The target is a tetratricopeptide repeat-containing protein from Aquimonas voraii.

Target sequence: MLFWSFLAGEMAAAASAERFKQSGMNKYMRKNYTGAVADFDKYLAERPADESVILLRGLAKSLQKPEDVTGACADFLLVKAGLQEMNLETYCAGQPGW

Starting binder: QSSKEAEREAFKELMDELEKALEAVEAGDTDSEDDILEILEKALEKHPEVRERMVEEFRELKRATGLNSKAALRYILIQIKRLAQ

The predicted pose of the binder on its target:
Amino acid sequence: MLFWSFLAGEMAAAASAERFKQSGMNKYMRKNYTGAVADFDKYLAERPADESVILLRGLAKSLQKPEDVTGACADFLLVKAGLQEMNLETYCAGQPGW
Amino acid sequence: QSSKEAEREAFKELMDELEKALEAVEAGDTDSEDDILEILEKALEKHPEVRERMVEEFRELKRATGLNSKAALRYILIQIKRLAQ
């Protein structure tokens, strides 16, 4: 793969991922938490280490109905952002490995 | 009355004040951080240490997630209520 072809591919992937992040955040703010999780899943397929979006997905999992306690805990364990103590104690205290 | 009952009653009063703050934020037509912080300051006037902690957590959540101010406050209050159970 030539440098310019590789760079063009990375820029296209970044644009697609950003659309999913923005759609997910819009759904989150409208309290469509399940839809937000689906969009954040698509974003994280392209950007798996983005802690900001991992945290957003954990928040959405904690607010959706039915609540996804296991999934929220798993996401919170992957981030070092603030509120970590509250999130881990709330969602991980009864989970294996906590 | 035990000191544990007094602590629970004081915490319930604090939770009522925070819920009123959220209702005022939701009723407002603004995502302005300064306006929301003013609402928190008035609601937590009697609890300056809690106010300082809430402002810090609110700003950190917004920084870490990019959520607007209403969504960030809503999450924090929901989780505090869950921990109170």
């Amino acid at each position: 793969m030539l440098f310019w072809s590789f760079l063009a591919g990375e820029m296209a992937a970044a644009a697609s991922a950003e659309r999913f992040k923005q759609s997910g955040m819009n759904k989150y703010m409208r309290k469509n938490y399940t839809g937000a999780v689906a969009d954040f899943d698509k974003y994280l397929a392209e950007r798996p280490a983005d802690e900001s979006v991992i945290l957003l997905r954990g928040l959405a999992k904690s607010l959706q109905k039915p609540e996804d306690v296991t999934g929220a805990c798993a996401d919170f364990l992957l981030v070092k952002a603030g509120l970590q103590e509250m999130n881990l104690e709330t969602y991980c205290a009864g989970q294996p490995g906590w | 009355q035990s000191s544990k009952e007094a602590e629970r009653e004081a915490f319930k009063e604090l939770m009522d004040e925070l819920e009123k703050a959220l209702e005022a934020v939701e009723a407002g037509d603004t995502d302005s951080e300064d306006d929301i912080l003013e609402i928190l300051e008035k609601a937590l006037e009697k609890h300056p240490e809690v106010r300082e902690r809430m402002v810090e957590e609110f700003r950190e959540l917004k920084r870490a997630t990019g959520l607007n101010s209403k969504a960030a406050l809503r999450y924090i209050l929901i989780q505090i209520k869950r921990l109170a159970q």

All structures and binding changes here were predicted by computation, not measured.

The first variant changed the binder's E to Q at position 60, N to V at 68, Y to R at 75 and I to F at 80. E60 had hydrogen-bonded to the backbone of target G82, N68 had touched target M29, and I80 had grazed target M86. Y75 had rested against target L59, L63 and L83 and hydrogen-bonded to target N87. When these edits were introduced, predicted binding weakened greatly. No reliable complex emerged, possibly because a charged arginine suited those leucines poorly. The starting design remained the parent, meaning the best design so far.

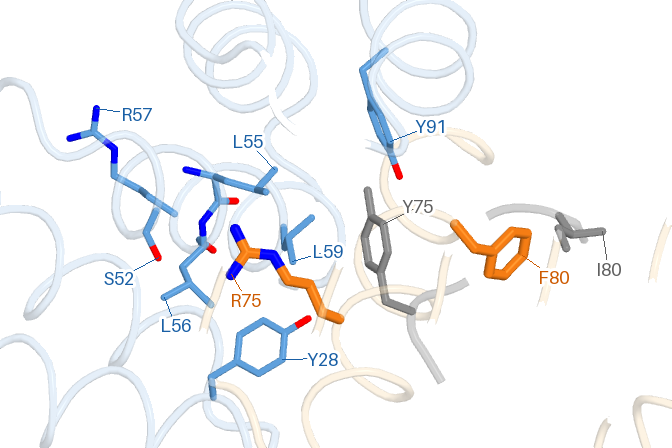
Y to R at 75 and I to F at 80, overlaid on the parent's pose near target Y28, L56, L59 and Y91, with old side chains gray, new ones orange and target residues blue. Dashes in these pictures mark polar contacts in a single prediction; the text follows the consensus of the predictions, so the two can differ.

Next came E to R at position 57, E to K at 60, Y to F at 75 and Q to N at 79. The glutamates had touched target L83 and G82, while Y75 and Q79 had hydrogen-bonded to target N87 and Y91, respectively. Predicted affinity was severely compromised, and the binder could not be placed with confidence. Either the charge reversals or the disruption of hydrogen bonds could have contributed.

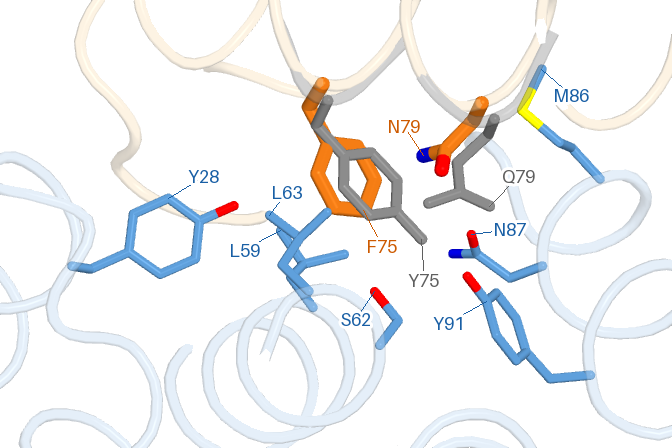
Y to F at 75 and Q to N at 79, overlaid on the parent's pose near target L59, M86, N87 and Y91.

The third variant paired A to S at position 64 with L to T at 67. The backbone of A64 had hydrogen-bonded to target S52, and L67, in the loop after helix 3, had nestled against target Y28 and L56. Computed against the parent, the outcome was strongly negative. The binding mode became uncertain, perhaps because threonine was too short and polar to cover that hydrophobic patch.

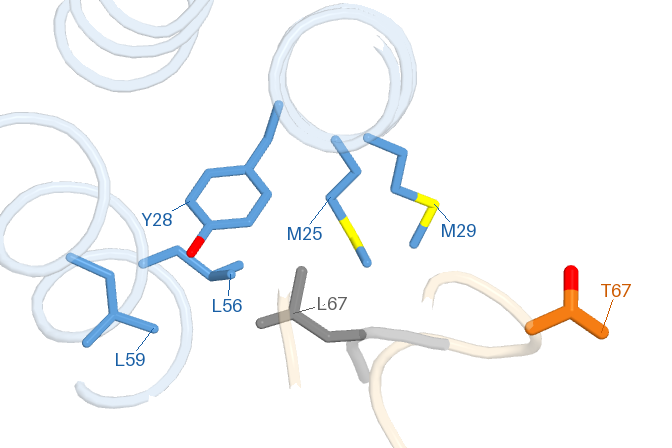
L to T at 67, overlaid on the parent's pose near target Y28, M29 and L56.

A to T at position 64 was then combined with Y to F at 75, revisiting the alanine beside target S52 and the tyrosine among the target's leucines. With these edits in the parent, modelled binding was much weaker, and no convincing pose formed. Phenylalanine lacks the hydroxyl for bonding to target N87, and branched threonine is less comfortable in a helix than alanine, so either edit could have been responsible.

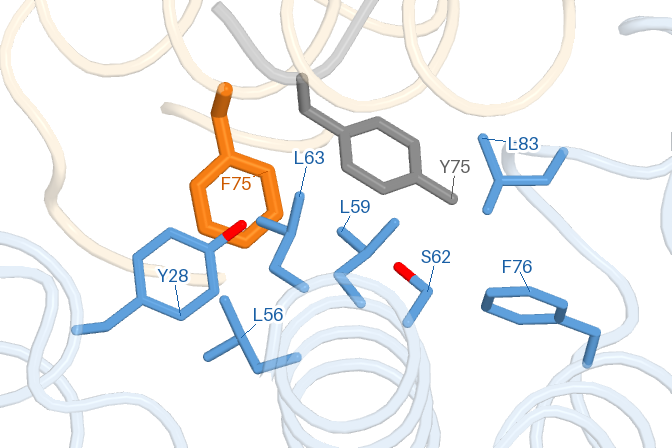
Y to F at 75, with target L59, L63, F76 and L83.

A single edit followed, Q to A at position 79 in helix 4. The glutamine had contacted target M86 and hydrogen-bonded to target Y91. Predicted affinity improved, and this variant became the parent. A79 kept the contact with target M86. Binder R82 traded its hydrogen bond to target Y91 for one to the backbone of target T90, binder E26 gained a salt bridge to target K31, and binder R74 gained a hydrogen bond to target Y33. Removing a polar amide from a largely greasy spot may have let the binder settle differently.

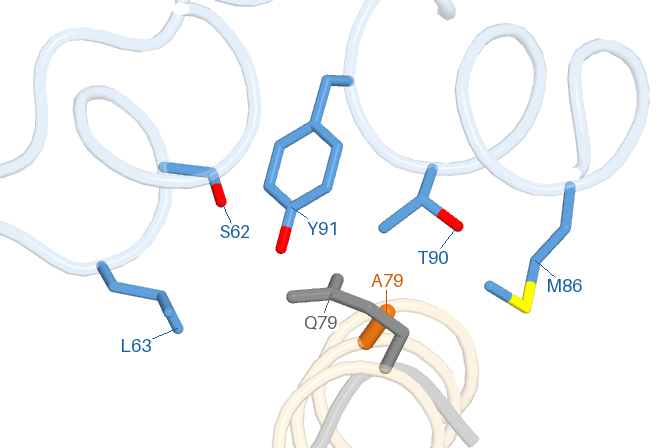
Q to A at 79, with target M86, T90 and Y91.

On that parent, N to T at position 68 replaced a loop residue lying against target M29. The computed outcome was strongly negative for binding. No dependable pose remained, and the original contact did not explain why so modest a change cost so much in this background.

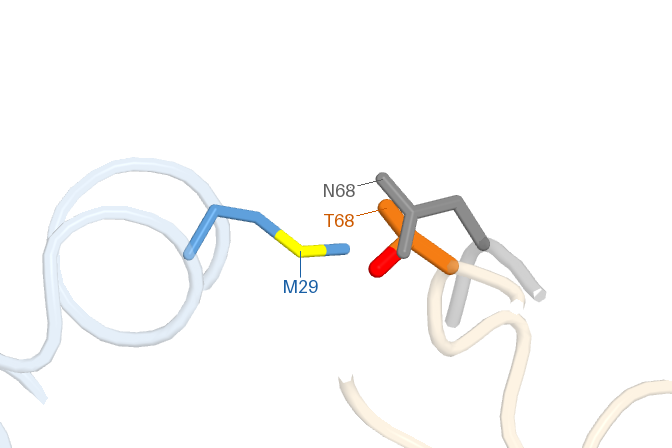
N to T at 68, overlaid on the parent's pose beside target M29.

The seventh variant combined I to V at position 36, E to Y at 57, N to T at 68 and A to M at 79. I36 had no lasting target contact, while E57, N68 and A79 had touched target L83, M29 and M86, respectively. When these edits went in, predicted binding improved, and all four were carried forward.

Y57 stayed against target L83 and added a hydrogen bond to target N87, M79 reached target T90 as well as M86, and T68 still met target M29. Binder M54 also picked up target M86, although some contacts were lost, including binder E60's hydrogen bond to target G82. The larger side chains at 57 and 79 plausibly covered the hydrophobic surface better. Threonine at 68, so costly alone, was tolerated in this company.

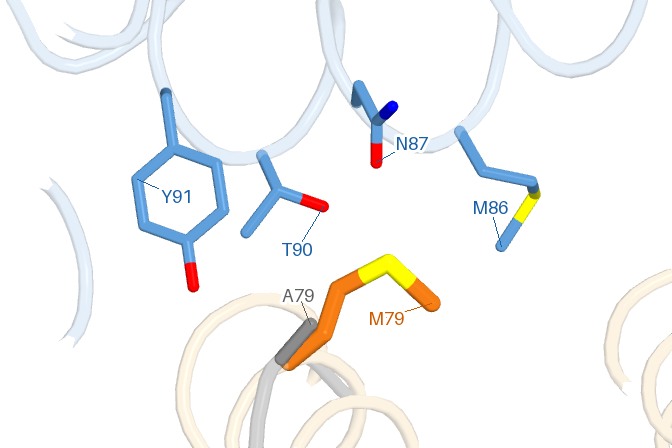
A to M at 79, with target M86, N87, T90 and Y91.

E to K at position 52 came with I to N at 78. E52 had no steady partner on the target, and I78 had leaned on target L63. Expected affinity was compromised. N78 still touched that leucine, while binder R82 gained target V69 and binder L83 lost target E89. These small shifts did not clearly explain the decline or point to either edit.

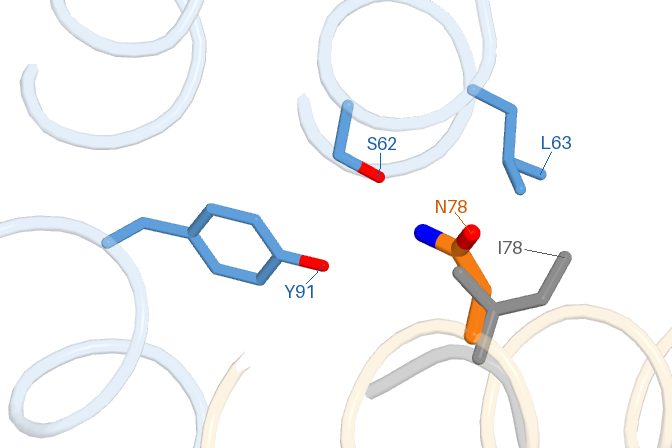
I to N at 78, with target S62, L63 and Y91.

Another variant changed A to L at position 64, L to V at 67, M to I at 79 and L to E at 83. A64 had bonded to target S52, L67 had covered target Y28, M29 and L56, M79 had met target M86 and T90, and binder L83 had touched target E89 and T90. Against the parent, the computed result was far worse, with no trustworthy complex. Crowding at 64, shorter reach at 67 and 79, and repulsion from target E89 were all possible causes.

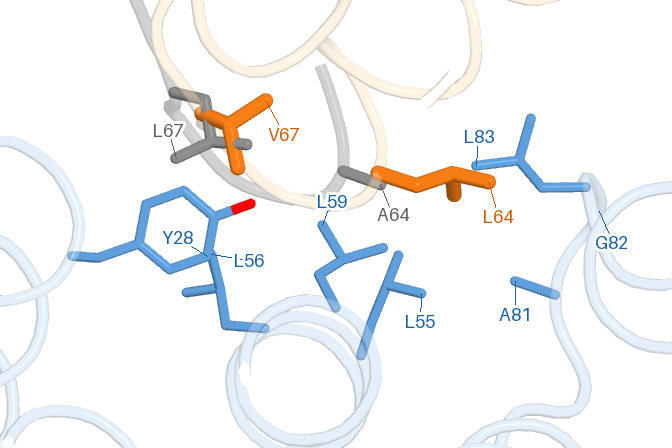
L to V at 67 and A to L at 64, overlaid on the parent's pose near target Y28, L55, L56 and L59.

The tenth variant carried E to H at position 60, T to I at 65, T to W at 68 and M to T at 79. On the target, E60 had touched L83, T65 had touched L55 and L56, T68 had met M29, and M79 had spanned M86 and T90. Introducing these edits sharply weakened predicted binding and left the pose unresolved. A bulky tryptophan in the loop or lost reach at 79 might have been to blame.

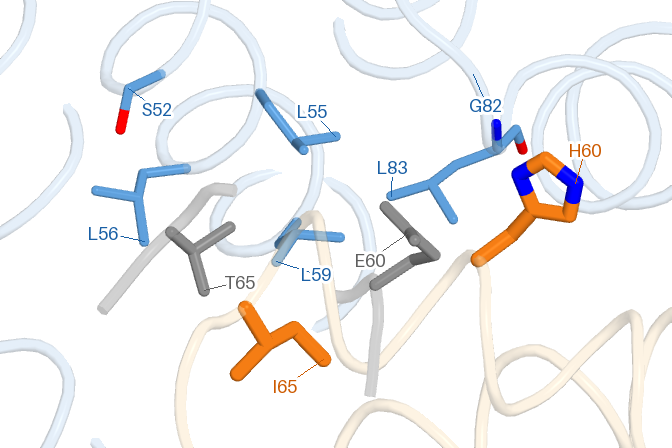
E to H at 60 and T to I at 65, overlaid on the parent's pose near target L55, L56, G82 and L83.

M to A at position 79 was then tried alone, putting alanine back where methionine had contacted target M86 and T90. Predicted affinity was heavily compromised. A79 only brushed target M86, T90 and Y91. Binder I80 gained contact with target M86, but binder M54 lost it, and the salt bridge from binder E26 to target K31 disappeared. This isolated methionine's value in this parent, probably as a long, flexible, nonpolar filler. Alanine's earlier advantage over glutamine had not meant that smaller was better.

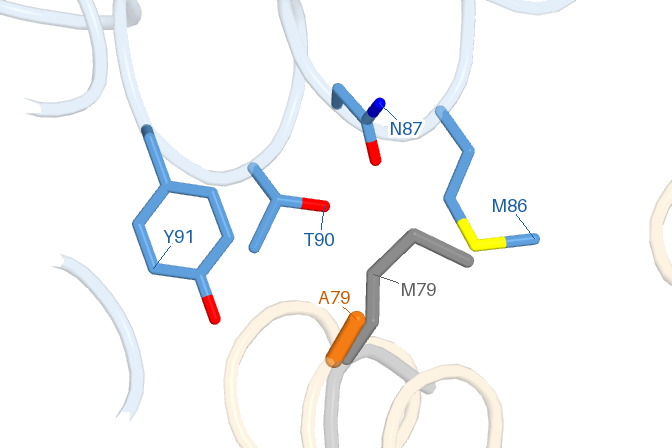
M to A at 79, with target M86, N87, T90 and Y91.

Next were R to W at position 53, E to V at 60, Y to L at 75 and L to A at 83. R53 had formed a salt bridge with target E85, and E60 had touched target L83. Y75 had contacted target L59, L63, N87 and Y91, and binder L83 had lain against target E89 and T90. Computed against the parent, binding fell steeply. No pose was credible, perhaps because the salt bridge and the aromatic ring were removed together.

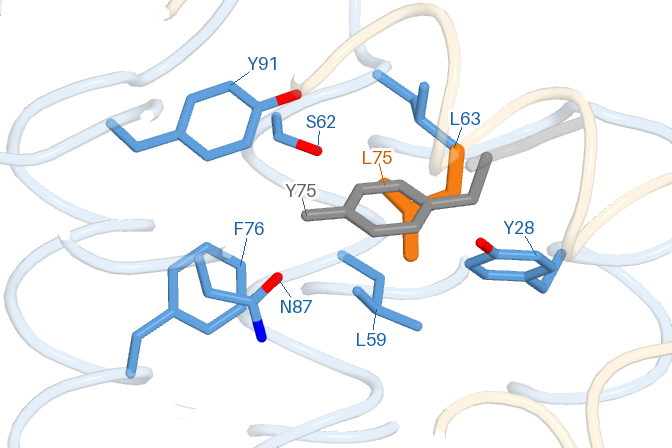
Y to L at 75, overlaid on the parent's pose near target L59, L63, N87 and Y91.

E to M at position 26 was paired with L to E at 61. E26 had made the salt bridge to target K31, and L61, in helix 3, had pressed against target L59. With both edits introduced, modelled binding weakened greatly and the binder's placement became uncertain. Burying a carboxylate against leucine was a likely penalty, though losing the charge at 26 may have added to it.

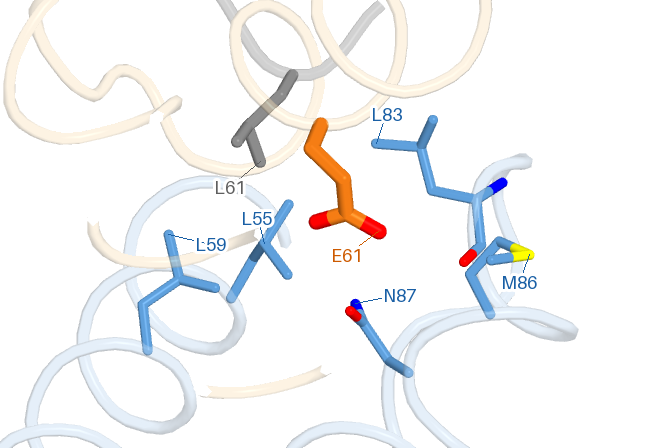
L to E at 61, overlaid on the parent's pose near target L55, L59 and L83.

L to S at position 61 changed only that leucine facing target L59. Expected affinity dropped far below the parent's. S61 made no persistent contact with the target, and a new contact between binder R82 and target V69 did not compensate. Since serine is uncharged, the result suggested that this position needed hydrophobic bulk.

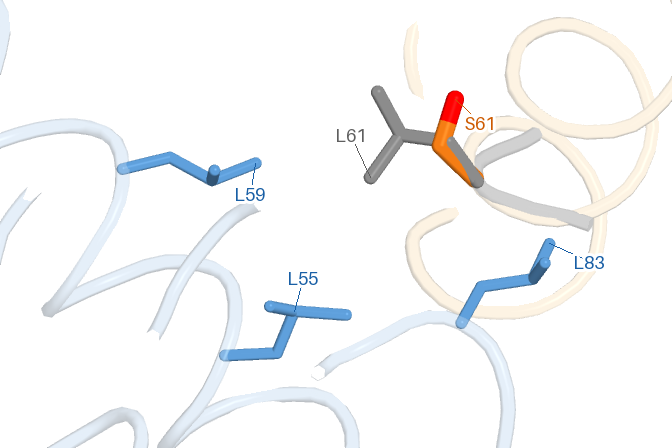
L to S at 61, with target L55, L59 and L83.

I to A at position 39 altered a helix 2 residue with no regular target contact. The computed outcome was negative relative to the parent. A39 made no steady contact either, and binder R82 again gained target V69. The interface did not explain the loss, although a smaller side chain might have loosened the binder's own packing.

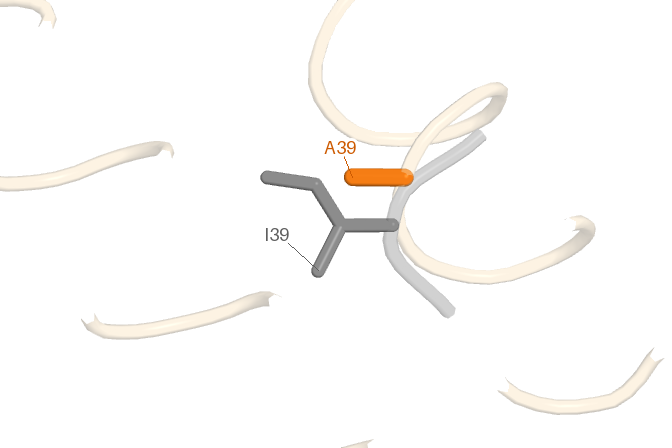
I to A at 39, with no target residue near enough to draw.

Then L to K at position 61 was combined with Y to N at 75. Both old residues had touched target L59, and Y75 had also reached target L63, N87 and Y91. When these edits entered the parent, predicted binding was greatly weakened. No well-defined complex remained, probably because charged and polar groups now faced the target's leucines.

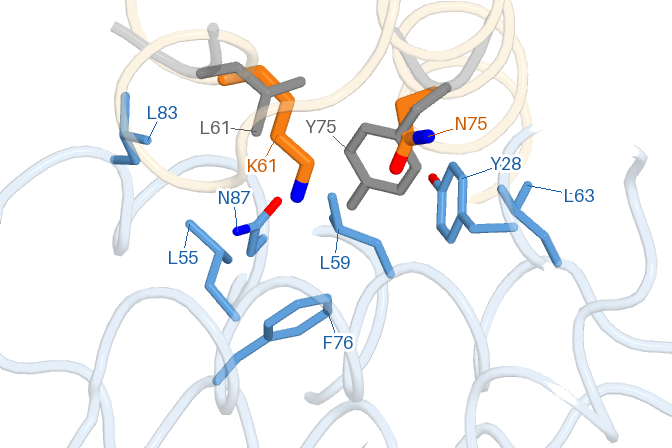
Y to N at 75 and L to K at 61, overlaid on the parent's pose near target L59, L63, L83 and N87.

L to E at position 61 returned alongside L to M at 67. L61 had contacted target L59, and L67 had covered target Y28, M29 and L56. Predicted affinity was severely compromised, without a reliable pose. Glutamate was the likelier cause, given the other results at 61, but methionine at 67 was never tested alone.

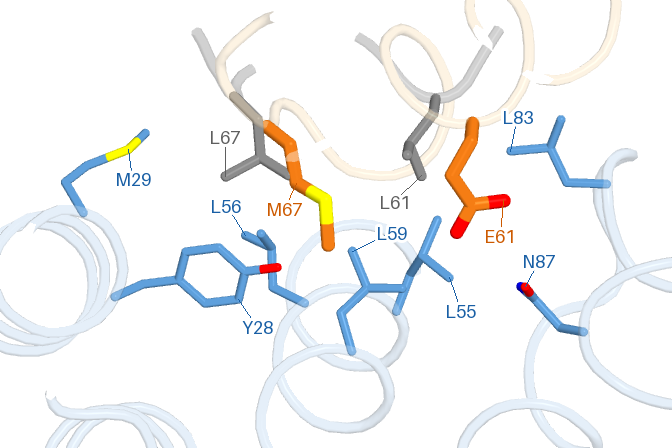
L to M at 67 and L to E at 61, overlaid on the parent's pose near target Y28, M29, L56 and L59.

L to A at position 14 was paired with I to E at 78. L14, in helix 1, had no stable target contact, while I78 had rested on target L63. Computed against the parent, the outcome was positive, and both edits were kept. E78 still touched target L63, presumably through its nonpolar stem, and A14 had no steady partner. Binder K4 gained target E89, and binder R53 gained target M86. However, binder E78 and E7 now sat near the like charges of target E67 and E89, respectively. Helix 1 may have shifted, but the contacts did not fully explain the gain, and neither edit could be credited alone.

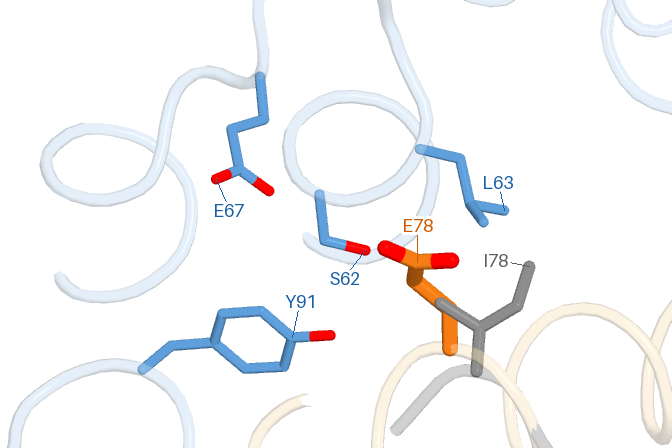
I to E at 78, with target S62, L63, E67 and Y91.

That variant was the best overall, with predicted binding far better than the start. It differed from the starting binder in carrying A14, V36, Y57, T68, E78 and M79.

Final binder: QSSKEAEREAFKEAMDELEKALEAVEAGDTDSEDDVLEILEKALEKHPEVRERMVEYFRELKRATGLTSKAALRYILEMIKRLAQ

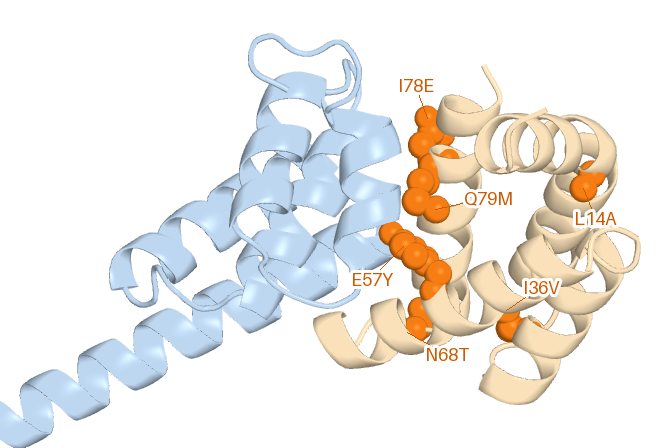
The whole final complex, with the target pale blue, the binder pale orange and side chains that differ from the start shown as orange spheres.

For this target, the predictions favored hydrophobic coverage from binder helices 3 and 4 and the loop between them. The clearest evidence supported leucine at 61, against target L59 and L83, and methionine at 79, against target M86, T90 and Y91. Tyrosines at 57 and 75 combined ring packing with hydrogen bonds to target N87, while leucine at 67 covered target Y28, M29 and L56. Alanine at 64 and threonine at 65 fitted beside target S52, L55 and L56. Every replacement at 64, 65, 67 or 75 fared badly, though always alongside other edits.

Around that core, the favored design paired binder K4, R53 and R82 with target E89, E85 and E67, respectively. Positions 68 and 78 were harder to read, since their results could not be separated from the surrounding edits. The predictions argued against small or polar residues at 61, trimming the methionine at 79, and shrinking I39, which mattered even without a steady target contact.